# A nanobody against an MmcQ/YjbR family protein

A tryptophan on a helix, with acidic side chains nearby, marks this site on an MmcQ/YjbR family DNA-binding protein from Actinomycetota. All structures and outcomes here are computed predictions, and none has been measured.

Target: MDDQSTSMRTVAQVGAYALTLPGGYLTYPFDSTTAAYKVAGKIFVLASDAGTTVSLKCDPYWGRTLRHEHPSITPGYHLNKQHWITVDLTLGFAAGGPSALSDDLVADLVDQSHTLVVAGLSRRARAALGARPDPGTAPHPTG

Starting nanobody: QVQLVESGGGLVQPGRSLRLSCAASGYSISNKIMAWYRQAPGKQRELVASIFKGGSTFYADSVKGRFTISRDNGKNTVYLQMNSLKPEDTAVYYCNVYYTDYWGQGTQVTVSS

The predicted pose of the binder on its target:
């Protein structure tokens, strides 16, 4: 087992992982409880702090397969459904057999979302990722 | 500079196995999503398999159960074990860092009786 000792079973745990990724930072752009984890101003994880779901950018082809294989994964809520998925962590980790989520799968889906968002940035914006004052540190009290 | 070099292709009979390797240099693959694509003559390039940082894998339906993607981060290398090969698997196989322009030059796999 070569995980980073990172549990991915709660919204808070997923958010903590998101902040470890290059250029990741937390904001609350809609209300005080809807966390948006961003890189270079673009959301790559969206979640309600009190909820059980996280929404992630996903390759449409792979997203369709994931939704077929995992009842806990659905089209992105209030997002572009072709490019986003919503993962119910409580339902997914409670599932049995091959439909169950794992920590590694959830972390890999967050990694994909970050990768896809970064791939859509300009060359200049990608080069500037390491210049952020506070990439991957604890969330600021205000976004 | 970044290089991806595929190897392990060749001519084999149906039902046999091949193992493809993709060695990366100038670029660490340990935190990247790596993929194998293939392109048969006159056809579009298609995703065959991908492997994520945490080990999650994804396969095209046409190869599921027969092909296995793996990685060795210590050797900076990705593998594609191809079992029960069929003539339909004949193609040039390309290694790619997913969602980037980093591609290998390809290795030919020909499955023919």
């Amino acid at each position: 087992m070569d995980d980073q000792s990172t549990s991915m079973r709660t919204v808070a745990q997923v958010g903590a992982y998101a902040l470890t990724l290059p250029g990741g930072y937390l904001t609350y752009p809609f209300d005080s409880t809807t966390a948006a984890y961003k890189v270079a101003g673009k959301i790559f994880v969206l979640a309600s702090d009190a909820g059980t779901t996280v929404s992630l950018k996903c390759d449409p082809y792979w997203g369709r397969t994931l939704r077929h294989e995992h009842p806990s994964i659905t089209p992105g809520y209030h997002l572009n459904k072709q490019h986003w998925i919503t993962v119910d962590l409580t339902l997914g980790f409670a599932a049995g057999g091959p439909s169950a989520l794992s920590d590694d799968l959830v972390a890999d889906l967050v990694d994909q979302s970050h990768t896809l968002v970064v791939a859509g940035l300009s060359r200049r914006a990608r080069a500037a990722l390491g210049a952020r004052p506070d990439p991957g540190t604890a969330p600021h009290p205000t976004g | 500079q970044v290089q991806l070099v595929e190897s392990g292709g060749g001519l084999v009979q149906p039902g046999r196995s091949l193992r493809l390797s993709c060695a990366a240099s100038g670029y660490s693959i340990s935190n990247k999503i790596m993929a194998w694509y293939r392109q048969a003559p006159g056809k579009q390039r298609e995703l065959v398999a991908s492997i994520f940082k945490g080990g999650s894998t994804f396969y095209a339906d046409s190869v599921k159960g027969r092909f296995t993607i793996s990685r060795d981060n210590g050797k900076n290398t990705v593998y594609l074990q191809m079992n029960s090969l069929k003539p339909e698997d004949t193609a040039v196989y390309y290694c790619n860092v997913y969602y980037t322009d980093y591609w290998g030059q390809g290795t030919q796999v020909t499955v023919s009786s």

Numbering runs sequentially along each chain, and every mutation is in the binder. At the start, its CDR2 loop meets target Trp62 and Asp108, while CDR3 reaches target Asp59 and Leu116. Each trial modifies the best design so far, called the current lead, and is compared with it.

## CDR2 and the neighbouring loops

Problem: Does predicted binding survive G54K intact?

Solution: Yes, and it improves. Gly54 offers only a backbone hydrogen bond to target Asp108. Lysine keeps it and lies against target Asp104, Ala107 and Asp108, while binder Ser50 and Lys53 also gain contacts. Added surface and a positive charge probably suit this acidic helix. This becomes the current lead.

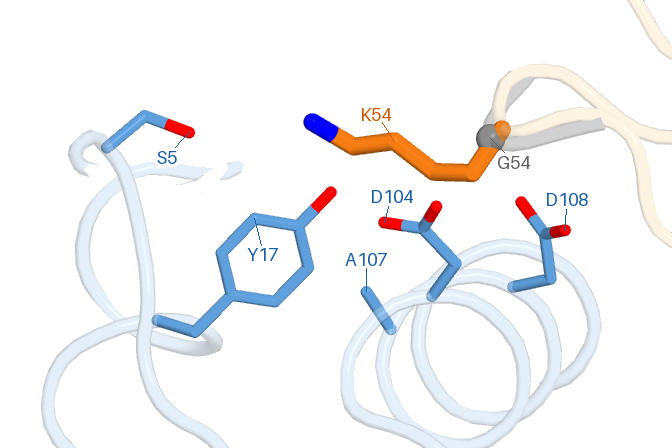
G54K beside target Asp104, Ala107 and Asp108, with the old side chain gray, the new one orange and target residues blue. Dashes in these pictures mark polar contacts in a single prediction; the text counts only contacts that most of the models share.

Problem: Does I33A/K54I/Y98E cost any predicted binding?

Solution: Yes, a great deal. Ala33 no longer reaches target Gln112, Ile54 puts an uncharged group against the acidic helix, and Glu98 trades a hydrogen bond to target Asp59 for a salt bridge to target Arg132. The binder docks differently, perhaps repelled by Asp59, though no single mutation can be blamed. The current lead stays.

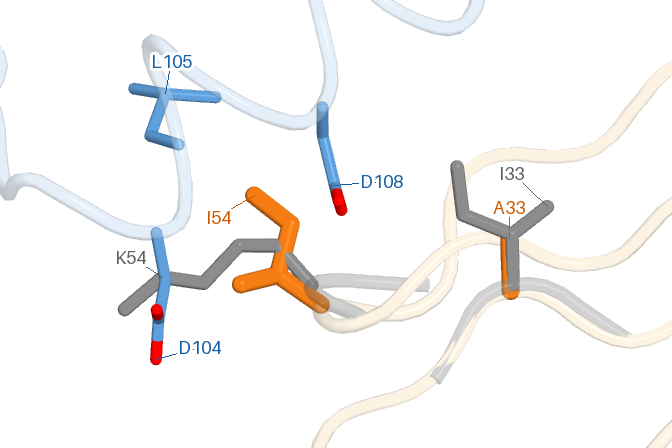
K54I and I33A with target Asp104, Leu105 and Asp108, the old binder laid onto the new pose.

Problem: Does F52L/K53Y represent an improvement in modelled binding?

Solution: No, a regression. Leu52 keeps the contacts with target Trp62 and Asp108 but loses Gln112. Tyr53 replaces a salt bridge to target Asp111 with a hydrogen bond and gives up its backbone bond to target Asp108. Either loss may matter in the shifted pose, and the pair is dropped.

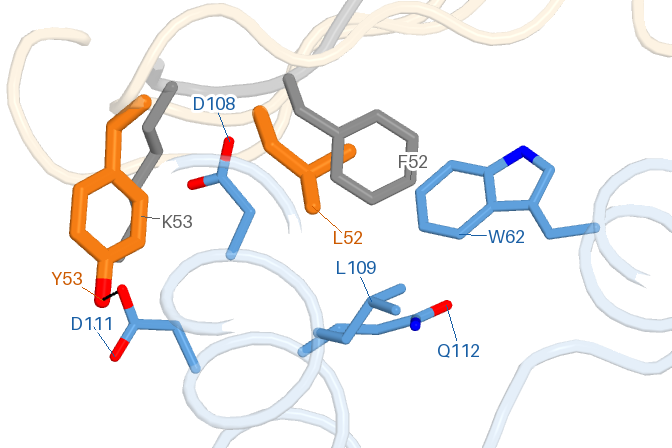
F52L/K53Y with target Trp62, Asp108, Asp111 and Gln112.

Problem: Is predicted complex formation favoured or disfavoured by K32E?

Solution: Neither; it is about the same. Lys32 has no lasting contact, whereas Glu32 forms a salt bridge with target Arg132, and binder Tyr102 meets target Pro133. Such peripheral contacts may add little where water competes for the charges. The current lead keeps Lys32.

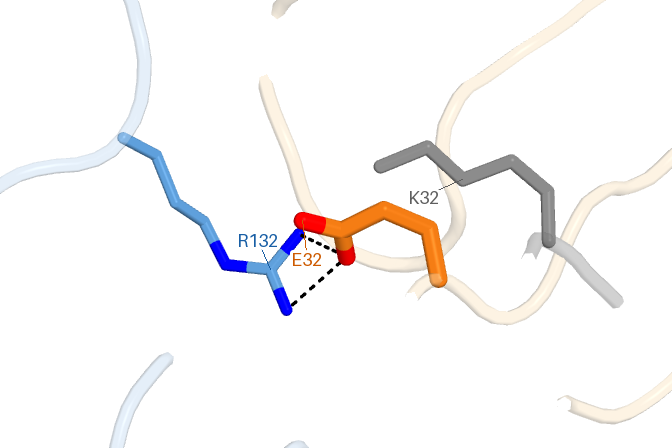
K32E with target Arg132.

Problem: Does K54F/S56T/T57I hurt predicted binding?

Solution: No, it helps. Phe54 retains the lysine's contacts and adds target Tyr17. Thr56 preserves serine's hydrogen bonds to target Asp108 and also touches target Trp62. Position 57 makes no stable contact either way. The pose shifts and binder Lys53 stops resting on target Asp111, but the added nonpolar contact plausibly outweighs this. All three mutations carry forward.

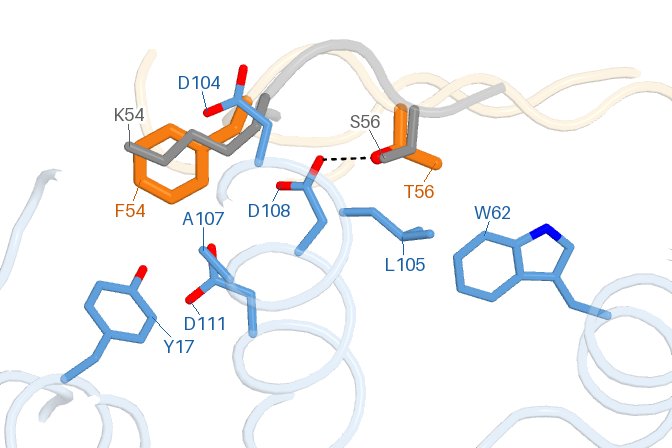
K54F and S56T with target Tyr17, Trp62 and Asp108.

## Around target Leu116 and Trp62

Problem: Is G26N/Y27L/Y99F expected to increase affinity?

Solution: No; a decrease is expected. Positions 26 and 27 do not engage the target before or after. Without its hydroxyl, residue 99 loses a hydrogen bond to target Asp59, and it keeps contact with target Leu116 but not Ala119. That is the likeliest cause, although CDR1 could act indirectly. None is kept.

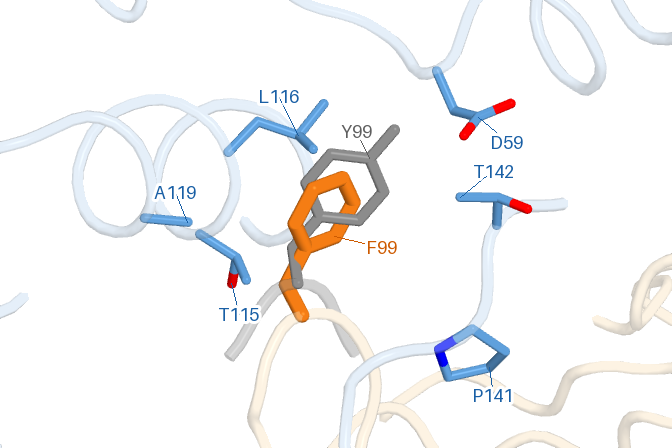
Y99F with target Asp59, Leu116 and Ala119.

Problem: Does modelled binding survive F58L/T100S intact?

Solution: Yes, and it improves. Phe58 lies against target Tyr61 and Trp62, whereas Leu58 meets Trp62 and Leu66. As the binder resettles, its Ser50 hydrogen-bonds to target Trp62, its Thr56 reaches target Leu105 and its Ala60 meets target Tyr61. Position 100 has no persistent contact, so a better fit by the smaller leucine is a reasonable inference. Both mutations join the current lead.

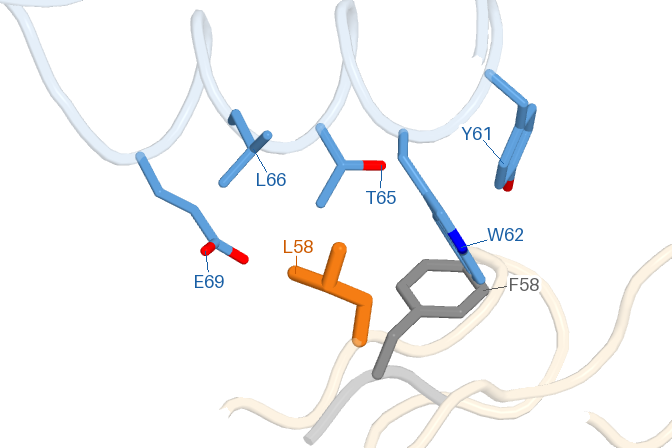
F58L with target Tyr61, Trp62 and Leu66.

## The acidic helix and the tryptophan's flanks

Problem: Does Y27D/F54R cost any computed binding?

Solution: Yes, it weakens. Arg54 forms salt bridges with target Asp108 and Asp111 and replaces ring contact with a hydrogen bond to target Tyr17. Yet the pose moves, and binder Lys53 and Gly55 lose their backbone bonds to Asp108. Position 27 remains out of contact. Charge pairing seems not to repay disturbing the loop, and the current lead stands.

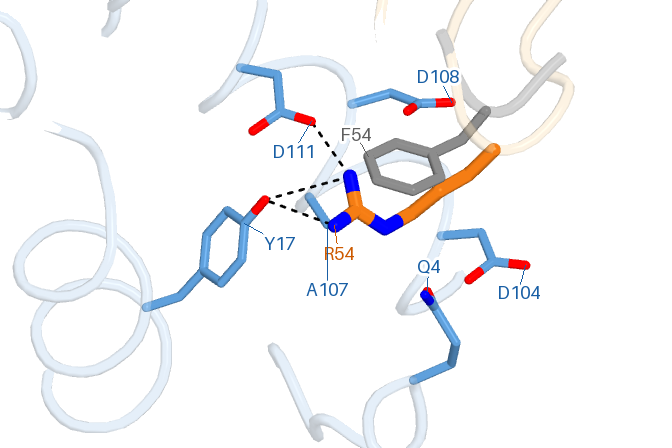
F54R with target Tyr17, Asp108 and Asp111.

Problem: Does T56L/L58F represent an improvement in predicted binding?

Solution: No, a large regression. Leu56 lacks the hydroxyl that bonds to target Asp108. Phe58 still meets target Trp62 and Leu66, but the binder shifts, parting its Ser50 from Trp62 and its Ile33 from target Gln112. A new bond from binder Asp61 to target Tyr61 apparently cannot compensate. Both mutations are discarded.

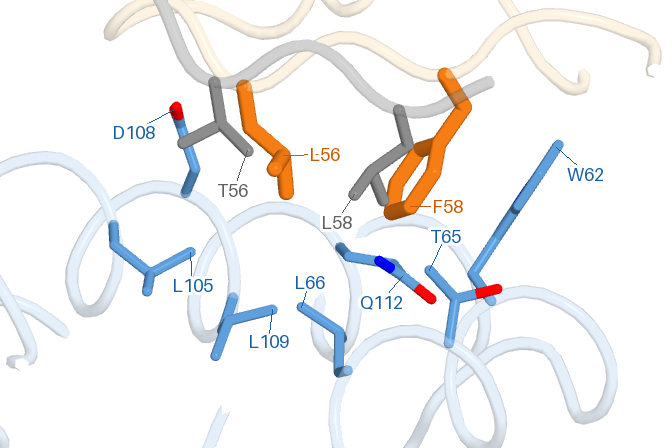
T56L/L58F with target Trp62, Leu66, Leu105 and Asp108.

Problem: Is modelled complex formation favoured or disfavoured by N31H/F54D/Y98W?

Solution: Strongly disfavoured. In the current lead, Asn31 bonds to target Asp134, Phe54 covers the acidic helix and Tyr98 bonds to target Asp59. The variant cannot be placed reliably, so its contacts offer no explanation. Repulsion of Asp54 or crowding by Trp98 is possible. Nothing carries forward.

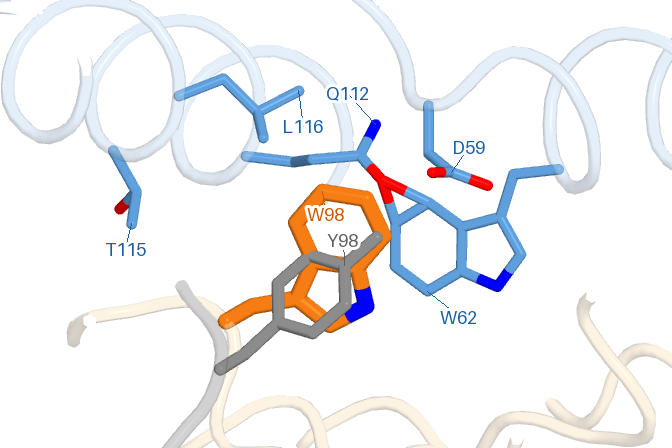
Y98W with target Asp59, Trp62 and Leu116.

Problem: Does L58Y/Y98R hurt predicted binding?

Solution: Yes, badly. Residue 58 leaves target Trp62 and Leu66 for Leu116, while residue 98 abandons target Asp59 and Trp62 and only grazes Thr115. Binder Leu47 and Ser50 lose Trp62 too. Extra bulk and charge probably disrupt the nonpolar cluster around that ring. The current lead is retained.

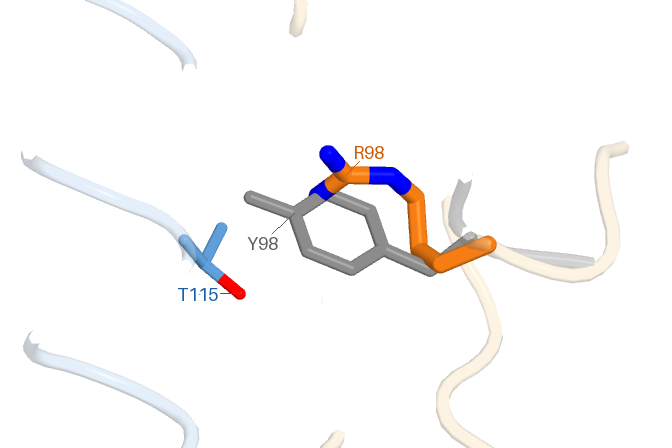
Y98R with target Thr115, the old binder laid onto the new pose.

Problem: Is F54H/Y98F expected to increase affinity?

Solution: Yes, an increase is expected. His54 still lays a ring on the acidic helix and adds hydrogen bonds to target Tyr17 and Asp111. Phe98 gives up the bond to target Asp59 but nestles against Asp59, Trp62 and Leu116, and binder Leu47 gains target Tyr61. Each ring may better match the polarity of its surroundings, though their contributions cannot be separated. This becomes the current lead.

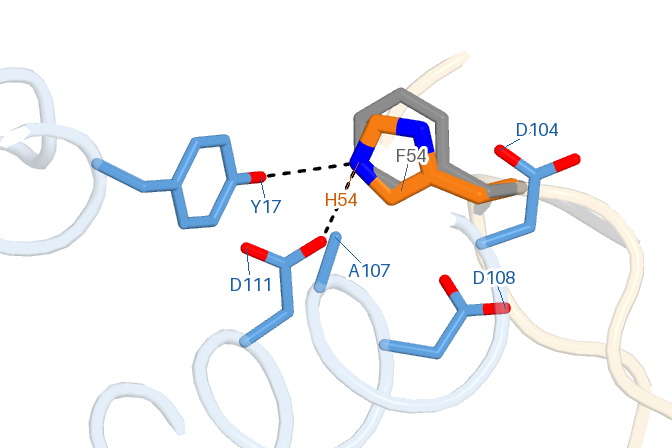
F54H with target Tyr17, Asp108 and Asp111.

Problem: Does computed binding survive H54N/F98I intact?

Solution: No, it weakens sharply. The mutations remove the ring bridging target Tyr17 and Asp111 and the ring touching target Trp62 and Leu116. Smaller side chains may leave gaps, but without a trustworthy pose this is conjecture. Both rings stay in the current lead.

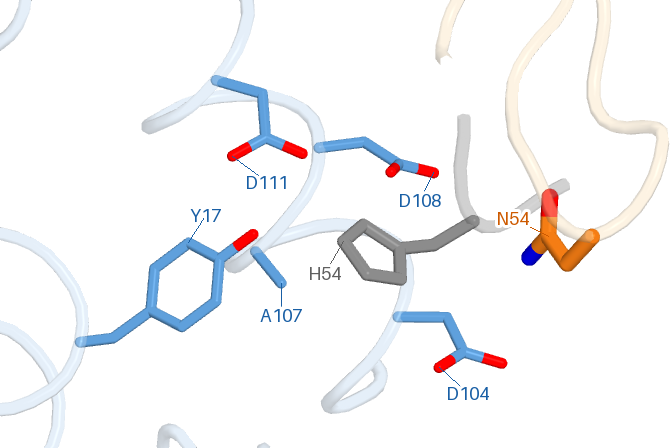
H54N with target Tyr17, Asp108 and Asp111.

## The CDR2 strand and turn

Problem: Does Y59A cost any predicted binding?

Solution: No appreciable cost; it holds. Binder Tyr59 only brushes target Trp62 and Thr65, and alanine still brushes Trp62. The ring appears dispensable, but removing it brings no gain and the current lead is unchanged.

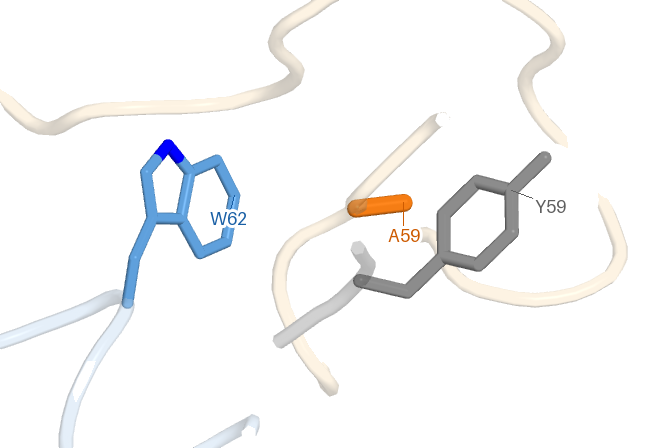
Y59A with target Trp62.

Problem: Does L58V represent an improvement in modelled binding?

Solution: No, a steep regression. Valine touches target Tyr61 and Trp62 but no longer reaches Leu66. In the shifted pose, binder Phe52 and Thr56 gain Trp62, while binder Leu47 loses both aromatic partners and Ser50 its hydrogen bond. This lone mutation suggests that leucine's length and shape matter beyond being nonpolar. Leu58 stays.

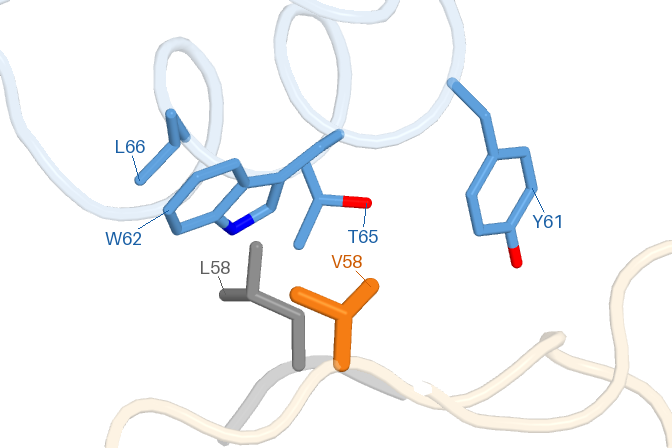
L58V with target Tyr61, Trp62 and Leu66.

Problem: Is predicted complex formation favoured or disfavoured by T56H/Y59Q?

Solution: Heavily disfavoured. His56 keeps the backbone bond to target Asp108 but loses the side-chain one. The binder moves, its His54 swapping a bond to target Tyr17 for one to Asp108, and its Phe98 leaving target Leu116. Gln59 makes no lasting contact. Since alanine is tolerated there, position 56 is the likelier cause. Neither mutation is kept.

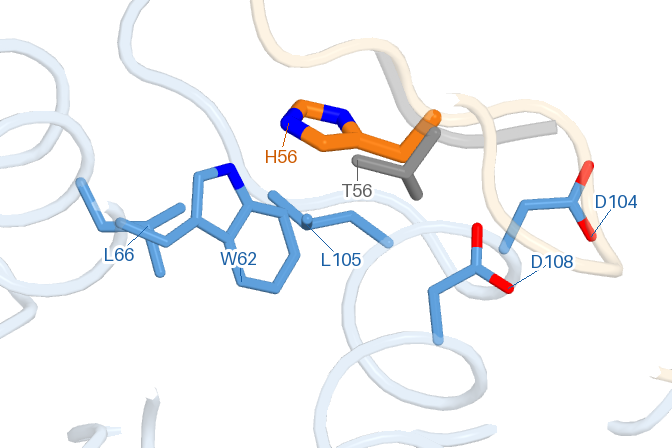
T56H with target Trp62, Leu105 and Asp108.

Problem: Does H54N/T56N hurt computed binding?

Solution: Yes, severely. Both asparagines hydrogen-bond to target Asp108, but binder residues 53, 55 and 56 lose their backbone bonds to it, and residue 54 loses target Tyr17 and Asp111. The new amides may compete with the loop's own backbone for the carboxylate. The current lead remains.

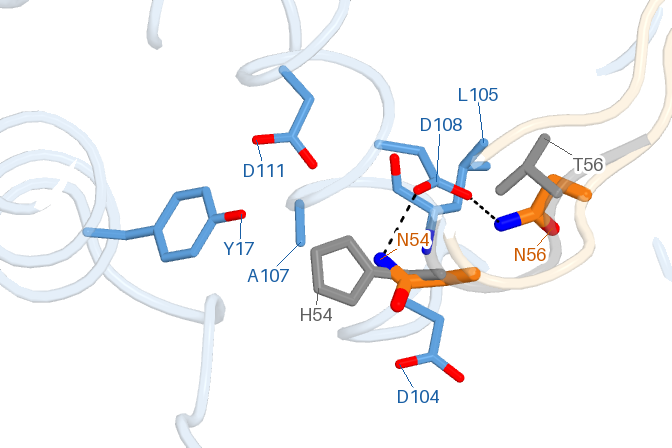
H54N/T56N with target Tyr17, Asp108 and Asp111.

## The whole interface

The best design comes from the F54H/Y98F trial and carries G54H/S56T/T57I/F58L/Y98F/T100S. It is predicted to bind far better than the start, with a confidently modelled interface.

Final nanobody: QVQLVESGGGLVQPGRSLRLSCAASGYSISNKIMAWYRQAPGKQRELVASIFKHGTILYADSVKGRFTISRDNGKNTVYLQMNSLKPEDTAVYYCNVFYSDYWGQGTQVTVSS

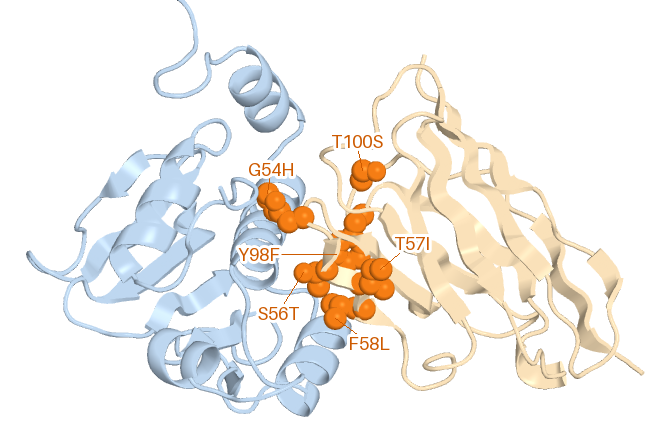
The final complex, with the target pale blue, the binder pale orange and side chains that differ from the start as orange spheres.

The predictions favour a CDR2 turn whose backbone, from residue 53 to 56, holds target Asp108. Binder position 54 does best with histidine, a ring that can also hydrogen-bond, and position 56 with a small hydroxyl-bearing side chain such as threonine. Around target Trp62, they favour binder Leu58 and Phe98, supported by Leu47 and Ser50. Binder Phe52, Lys53 and Tyr99 appear worth keeping, though each is changed only alongside other mutations.

The predictions disfavour valine at 58 and, in combined mutations, aromatic rings at 58, loss of the hydroxyl at 56, and charged, oversized or non-aromatic residues at 98. No variant with a new salt bridge comes out ahead, so the modelled priority is to preserve the backbone bonds to target Asp108 and the close fit around target Trp62.